# Fitting a nanobody to a PUA domain

A surface that mixes oily and charged groups poses a chemical problem: a binder must cover the first without stripping water from the second and leaving them unpaired. The site on this PUA domain-containing protein from Nitrososphaerota is such a surface, with a tryptophan, a proline and small nonpolar residues lying among arginines and carboxylates. All structures and outcomes below are model predictions, untested by experiment.

Target sequence: MKFHRLSKSDLRRVCEEFAGLGVGSRVKEGAVLEDEGARLYWLDGLILAQEGGLRFPALDEQANATLLRSMPSLVVDMGAVAKIAGGADVMGPGVVKVRGNFGAGNLVVVRDERHDRALAICRALVDSGSIQPRSRGRVAENIHHPGDRVWRLMERLRELLS

Starting nanobody: EVQLQESGGGLVQAGGSLRLSCAASGSLGEFYIMGWYRQAPGKQREVVAVINSFGSTNYVDSVKGRFTISRDNAKNTVYLQMNSLKPEDTAVYYCNVRDAFNPSNEEWGKGTLVTVSS

Co-folded model of the target and the binder:
């Protein structure tokens, strides 16, 4: 495990790497936790992850509220909630609504239809326009869910920053 | 309010096994993470394994393949099966529960001591 505050030059580099998620260049301070082949960054209150060549926000509604709400989303029926929050990929029959536009490879937030909670961060496998209520097959790959490695490291990061 | 009670700690020789239990009383809500943490003398508390309310599990690398976390929904109890124990597994083991989307809303057990002799 390695934890440290970012230098000004490293902070600029990291903000550029996360610019696709809307991270600005005016971030004043940052930190990184590196462990178990993953990196978690704290950037002026945002919590961001890098794992398996992917960069994505952690599921922290308090820290990342604006960021998560700005992302496109897949709304799933209540029957799909348990599987997706448990790490399963998103299947087309479970999708009840698509919010926003995205292509294959883009990140999406999966939300439940009742409470609009962020259940998972997924990578789309198909374009948003091709997802229909009766579509078959896998439409998004689950890359981050509550209780996974990134979630555990998020908890550790918060402890180290306090 | 939720209260947690650990049991199953003790003294065991290296290579042995123990099973820890954590019984939760009260309402756990819909989205929660339960887990086992440990603190060795002079060290910071560290995560060992977690399980979410839908059965997804995750382990720290040092225990993968040796420890198994599981849940009995009927008894509202979480278990940690610890096999192939090593002296470095010696610690006080704590159970924790927290809201998956508001982790500051959490409860801790009082801990159970596990001692692994060489």
């Amino acid at each position: 495990m390695k934890f440290h505050r970012l230098s000004k030059s490293d902070l600029r580099r990291v903000c550029e790497e996360f610019a696709g998620l809307g991270v600005g260049s005016r971030v004043k301070e940052g930190a990184v936790l590196e462990d178990e082949g993953a990196r978690l960054y704290w950037l002026d209150g945002l919590i961001l992850a890098q794992e398996g060549g992917l960069r994505f926000p952690a599921l922290d509604e308090q820290a990342n509220a604006t960021l998560l709400r700005s992302m496109p989303s897949l709304v799933v029926d209540m029957g799909a909630v348990a599987k997706i929050a448990g790490g399963a990929d998103v299947m087309g029959p479970g999708v009840v609504k698509v919010r926003g536009n995205f292509g294959a490879g883009n990140l999406v937030v999966v939300r439940d239809e009742r409470h609009d909670r962020a259940l998972a961060i997924c990578r789309a496998l198909v374009d948003s326009g091709s997802i229909q209520p009766r579509s078959r097959g896998r439409v998004a790959e689950n890359i981050h869910h509550p209780g996974d490695r990134v979630w555990r490291l998020m908890e550790r990061l918060r402890e180290l920053l306090s | 309010e939720v209260q947690l009670q650990e049991s199953g700690g003790g003294l065991v020789q290296a290579g042995g096994s123990l099973r820890l239990s954590c019984a939760a009383s009260g309402s756990l809500g819909e989205f929660y993470i339960m887990g086992w943490y440990r603190q060795a003398p002079g060290k910071q508390r560290e995560v060992v394994a977690v399980i979410n309310s839908f059965g997804s599990t995750n382990y720290v690398d040092s225990v993968k393949g040796r420890f198994t976390i599981s849940r009995d929904n009927a008894k509202n109890t979480v278990y940690l099966q610890m096999n192939s124990l090593k002296p470095e597994d010696t610690a006080v083991y704590y159970c924790n529960v927290r809201d998956a989307f508001n982790p500051s809303n959490e409860e801790w057990g009082k801990g159970t001591l596990v001692t692994v002799s060489s």

Residues are numbered sequentially along each chain, not by an antibody scheme. Every mutation was made in the nanobody, starting from the best version so far, called the working design.

## Trial 1: N52→W

In CDR2, N52 hydrogen-bonded to the backbone of target A85 and P146. Tryptophan here was predicted to be severely damaging, and the model found no reliable binding arrangement. The large ring probably could neither fit the space nor reproduce the amide's bonds.

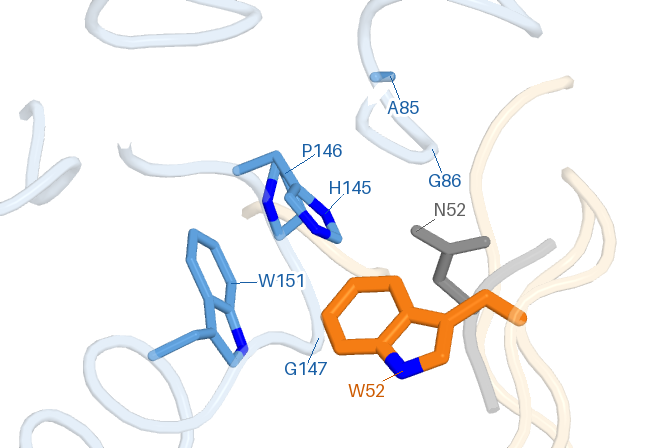
N52→W near target A85, G86 and P146, with the old side chain gray, the new one orange and target residues blue. Each close-up shows one of several predicted models, with close polar atoms joined by dashes; a bond that most other predictions lack is treated as absent in the text.

## Trial 2: V50→Y, F54→L, R98→L

In CDR2, V50 rested against target G147 and R152, and F54 against A82 and A85. In CDR3, R98 lay on target W151 and formed a salt bridge with E155. The variant was far less likely to bind, by the model, and could not be placed with confidence. Crowding at position 50 or removal of the charge at 98 could have been responsible.

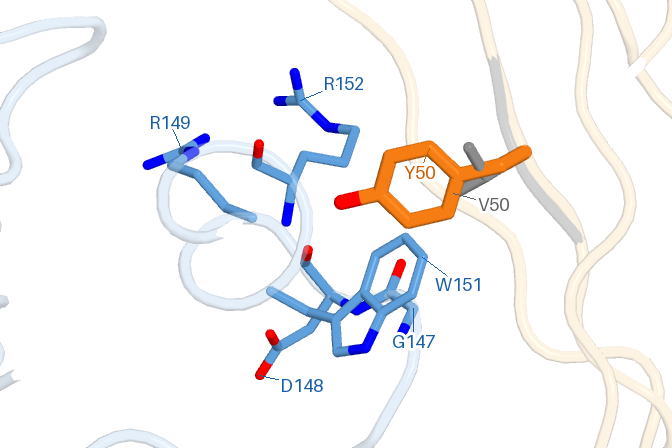
V50→Y, overlaid on the earlier design's pose, near target G147, W151 and R152.

## Trial 3: N52→S, Y59→F, F101→T

Besides N52, this trial changed CDR2's Y59, whose backbone hydrogen-bonded to target R152, and CDR3's F101, which covered target R117, L119 and P146. The predicted loss was large, leaving no dependable pose. Serine has less reach than asparagine and threonine offers less nonpolar surface than phenylalanine, but their effects could not be separated.

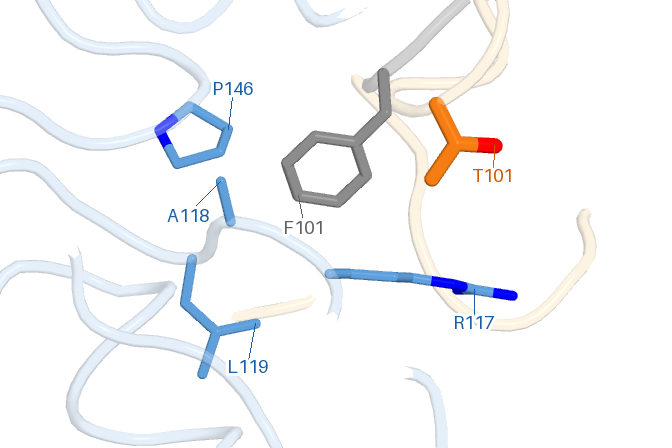
F101→T, superimposed on the earlier pose, beside target R117, L119 and P146.

## Trial 4: F31→Q

F31, in CDR1, leaned on target V81 and R117. Glutamine was predicted to be tolerated, with little net change. It only brushed R117, while nanobody P103 gained contact with target W151. The ring appeared dispensable, although the mutation was not kept.

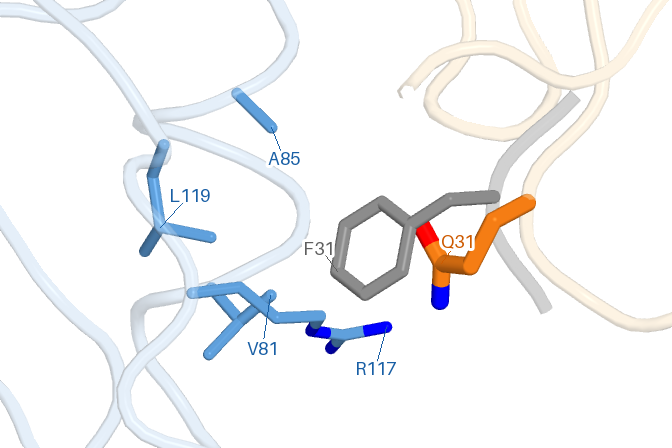
F31→Q beside target V81 and R117.

## Trial 5: V50→E

The valine against target G147 and R152 became glutamate, and the modelled interaction got weaker. E50 scarcely reached R152 and formed no salt bridge. Nanobody I33 lost target P146, though A100 gained W151. Partly burying an unpaired carboxylate was the likely cost.

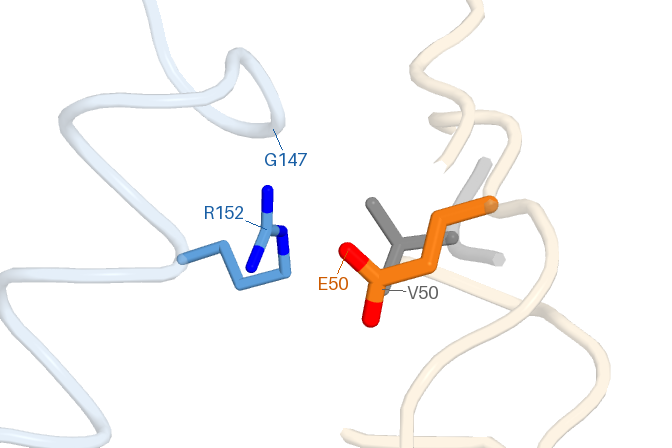
V50→E near target G147 and R152.

## Trial 6: Y59→L

Y59 engaged target R152 through its backbone rather than its ring. Leucine was predicted to be advantageous and entered the working design. L59 made only glancing contact with R152, so the contacts did not explain the gain.

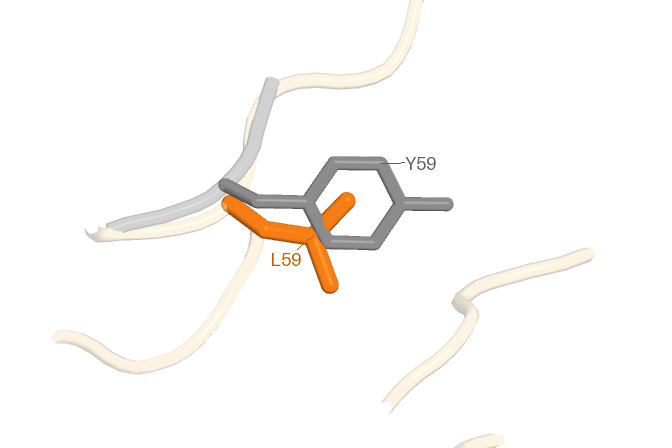
Y59→L, with no target residue close enough to be drawn.

## Trial 7: N58→Y, R98→N, A100→Y

N58, in CDR2, sat against target D148, R149 and R152, hydrogen-bonding to the last. R98 contacted target W151 and paired with E155, while A100, in CDR3, grazed P146 and W151. Together the mutations brought a large predicted loss, with no trustworthy pose. Removing the salt bridge and inserting bulky rings were both plausible causes.

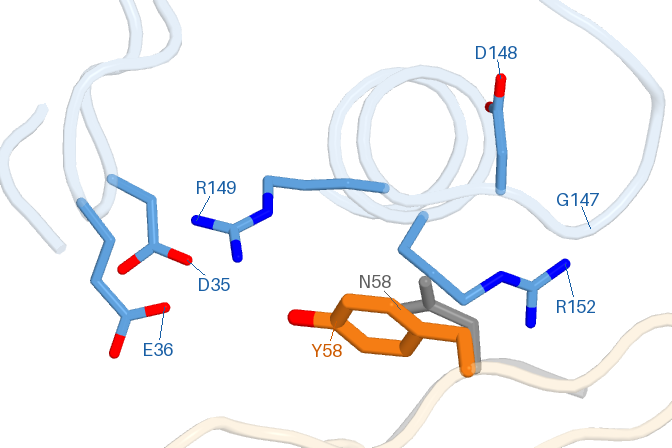
N58→Y near target D148, R149 and R152.

## Trial 8: L28→I, F54→S, L59→I, R98→K

L28, in CDR1, had no steady target contact. F54 covered target A82 and A85, L59 skimmed R152, and R98 engaged W151 and E155. The modelled interaction got stronger, and all four mutations were carried forward.

K98 preserved the W151 contact and the salt bridge. S54 lightly touched target A82 and G86, I59 still skimmed R152, and I28 remained without a steady partner. Nanobody F31 gained target A82 and F101 gained A85, perhaps using room vacated by F54. N52 lost its backbone bonds, and S56 exchanged a bond to target H145 for one to the G86 backbone. No single mutation could be credited from this trial.

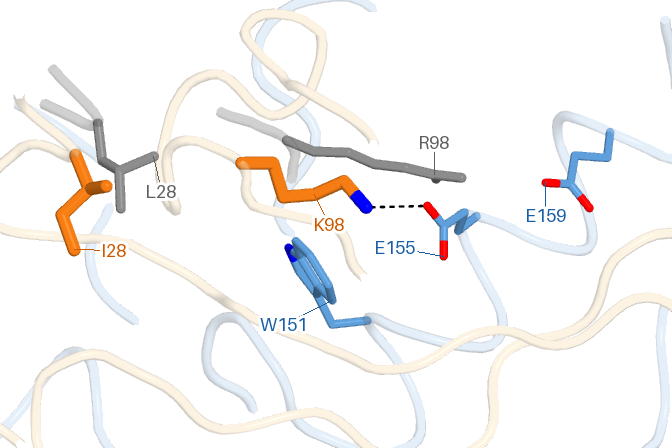
R98→K and L28→I, with target W151, E155 and E159 shown.

## Trial 9: N58→D, A100→L, N105→G

N58 contacted target D148 and hydrogen-bonded to R152, A100 grazed P146 and W151, and CDR3's N105 had no steady partner. By the model, this variant was much less likely to bind, and its placement was uncertain. Leucine may have crowded the interface, though the added charge or a more flexible loop could also have mattered.

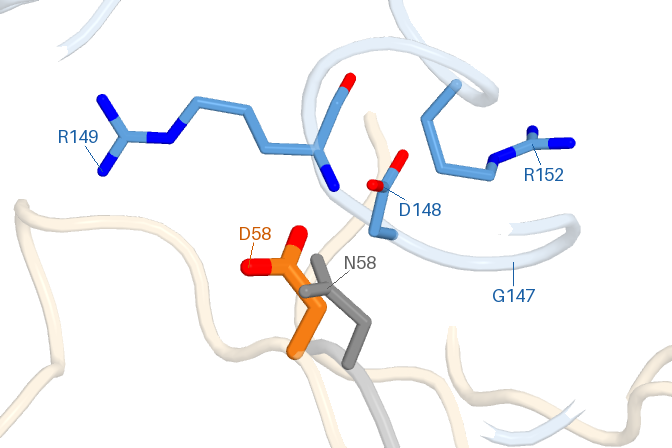
N58→D beside target D148, R149 and R152.

## Trial 10: A100→F

A100, at the margin of target P146 and W151, was now changed alone. Phenylalanine was predicted to be strongly damaging. F100 settled against A85 and P146, but nanobody F101 lost those same residues and F31 lost target R117. The new ring apparently displaced its neighbour. A need for a small residue here would also fit trials 7 and 9.

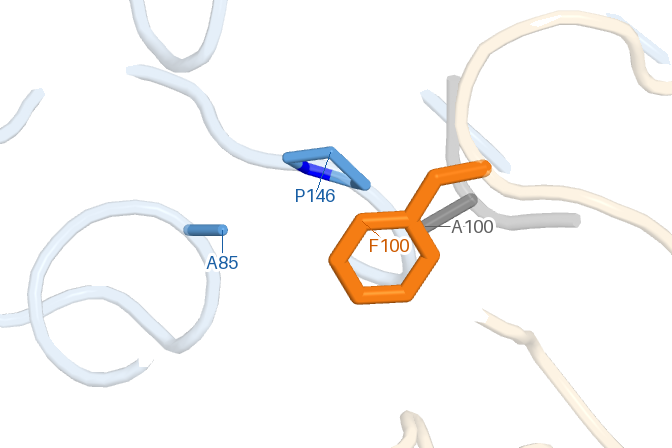
A100→F against target A85 and P146.

## Trial 11: S56→D, N58→D, F101→Y

S56, in CDR2, bonded to the target's G86 backbone, N58 bonded to R152, and F101 covered A85, R117, L119 and P146. The combination was predicted to be tolerated, about level with the working design, and was not adopted.

D56 hydrogen-bonded to target H145. D58 formed a salt bridge with R152 but approached the like charge of E36. Y101 kept the ring's contacts and added a bond to the L119 backbone. Elsewhere, nanobody N52 and S54 gained bonds to the target backbone, F31 traded R117 for A85, and V50 lost R152. Gains and costs may have cancelled, and N58→D now seemed unlikely to explain trial 9 alone.

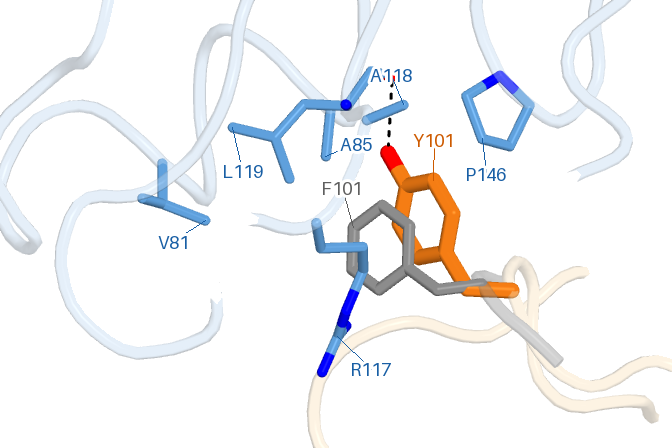
F101→Y among target A85, R117, L119 and P146.

## Trial 12: V50→W, S56→R, I59→V

V50 rested on target G147 and R152, S56 bonded to G86, and I59 skimmed R152. The modelled interaction became much weaker. Yet W50 spread across G147, W151, R152 and E155, R56 bonded to the G87 backbone, and nanobody N52 bonded to that of G86. V59 had no steady contact. The extra contacts may have come with strain or poorly solvated charges.

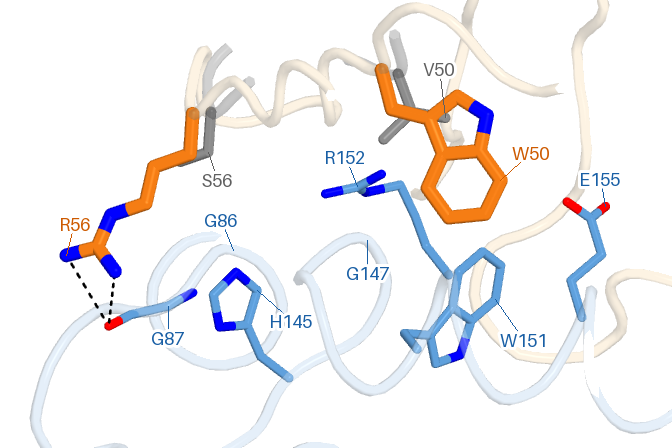
V50→W and S56→R near target G87, G147, W151, R152 and E155.

## Trial 13: I33→V, S54→G, N102→D

I33, in CDR1, lay against target P146 and W151. S54 lightly touched A82 and G86, and CDR3's N102 had no steady contact. The result was a predicted gain, and all three mutations joined the working design.

V33 added target G147, while the contacts at 54 and 102 were unchanged. Nanobody N52 nestled against target G86 and regained its P146 backbone bond, although S56 lost its G86 bond and framework D61 lost a salt bridge to R149. The smaller side chains may have allowed closer seating, but none was tested alone.

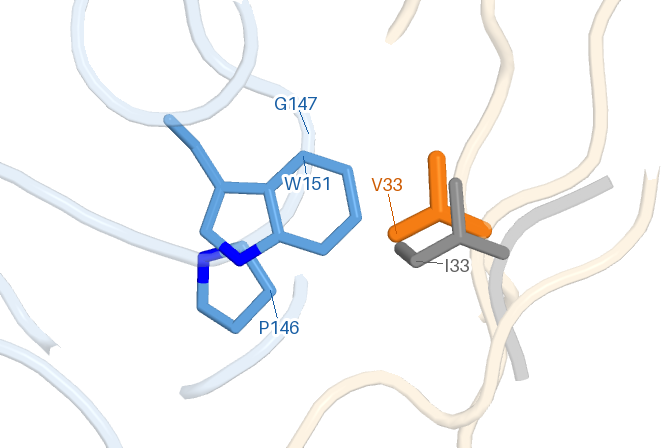
I33→V against target P146, G147 and W151.

## Trial 14: K98→R

K98 lay on target W151 and paired with E155. Restoring arginine was predicted to be damaging. R98 kept the salt bridge but lost W151, and relief of a like-charge approach between nanobody E106 and target E155 did not compensate. In this setting, lysine seemed better able to serve both ring and carboxylate.

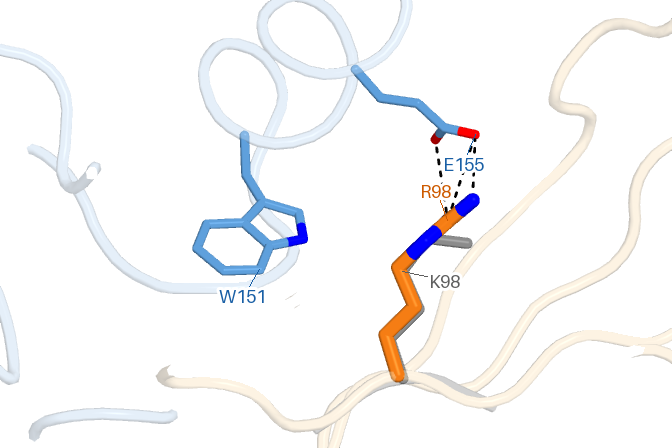
K98→R beside target W151 and E155.

## Trial 15: V33→L, N52→Y, S56→Y, F101→W

V33 contacted target P146, G147 and W151, and N52 bonded to the backbone of G86 and P146. S56 brushed G86 and H145, while F101 covered A85, R117, L119 and P146. Enlarging all four caused a large predicted loss, with no convincing pose. Overcrowding was a likely reason, consistent with trial 1.

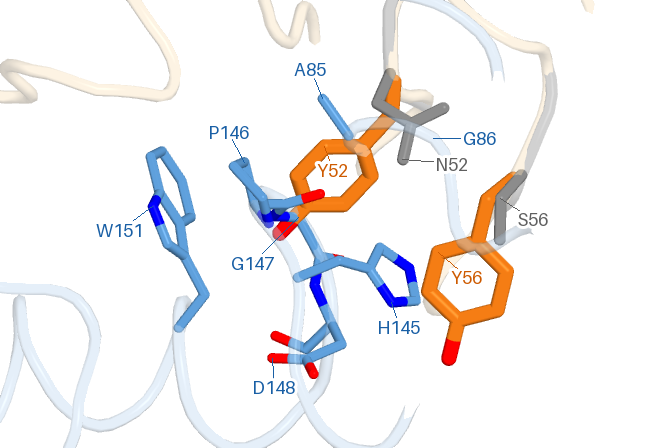
S56→Y and N52→Y, overlaid on the earlier pose, near target G86, H145 and P146.

## What this target wants from a binder

The best design came from trial 13 and carried L28→I, I33→V, F54→G, Y59→I, R98→K and N102→D. Its interface was confidently modelled, and it was predicted to be far more likely to bind than the starting nanobody.

Final nanobody: EVQLQESGGGLVQAGGSLRLSCAASGSIGEFYVMGWYRQAPGKQREVVAVINSGGSTNIVDSVKGRFTISRDNAKNTVYLQMNSLKPEDTAVYYCNVKDAFDPSNEEWGKGTLVTVSS

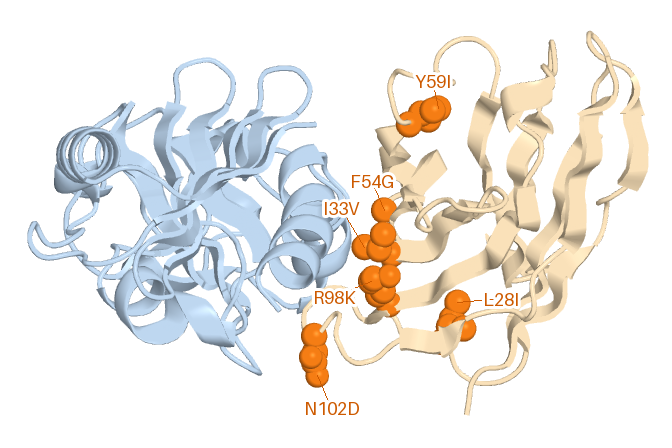
The final complex, with the target pale blue, the nanobody pale orange and side chains that differ from the start as orange spheres.

The predictions favor compact nonpolar residues at nanobody positions 33 and 50, against the target's P146, G147, W151 and R152. They favor asparagine at 52 to meet the target backbone, and a hydrogen-bonding partner for R152 at 58. In CDR3, they favor lysine at 98 for W151 and E155, alanine at 100, and phenylalanine or perhaps tyrosine at 101 over A85, R117, L119 and P146. Framework Y37 also bonded to target E155 but was never varied. The nanobody's original rings at 31, 54 and 59 appeared unnecessary.

The predictions argue against bulky residues at 52 and 100, glutamate at 50 and, less certainly because they came in combinations, large rings at 50 or an uncharged residue at 98. On this surface, the model favored a close fit over added bulk.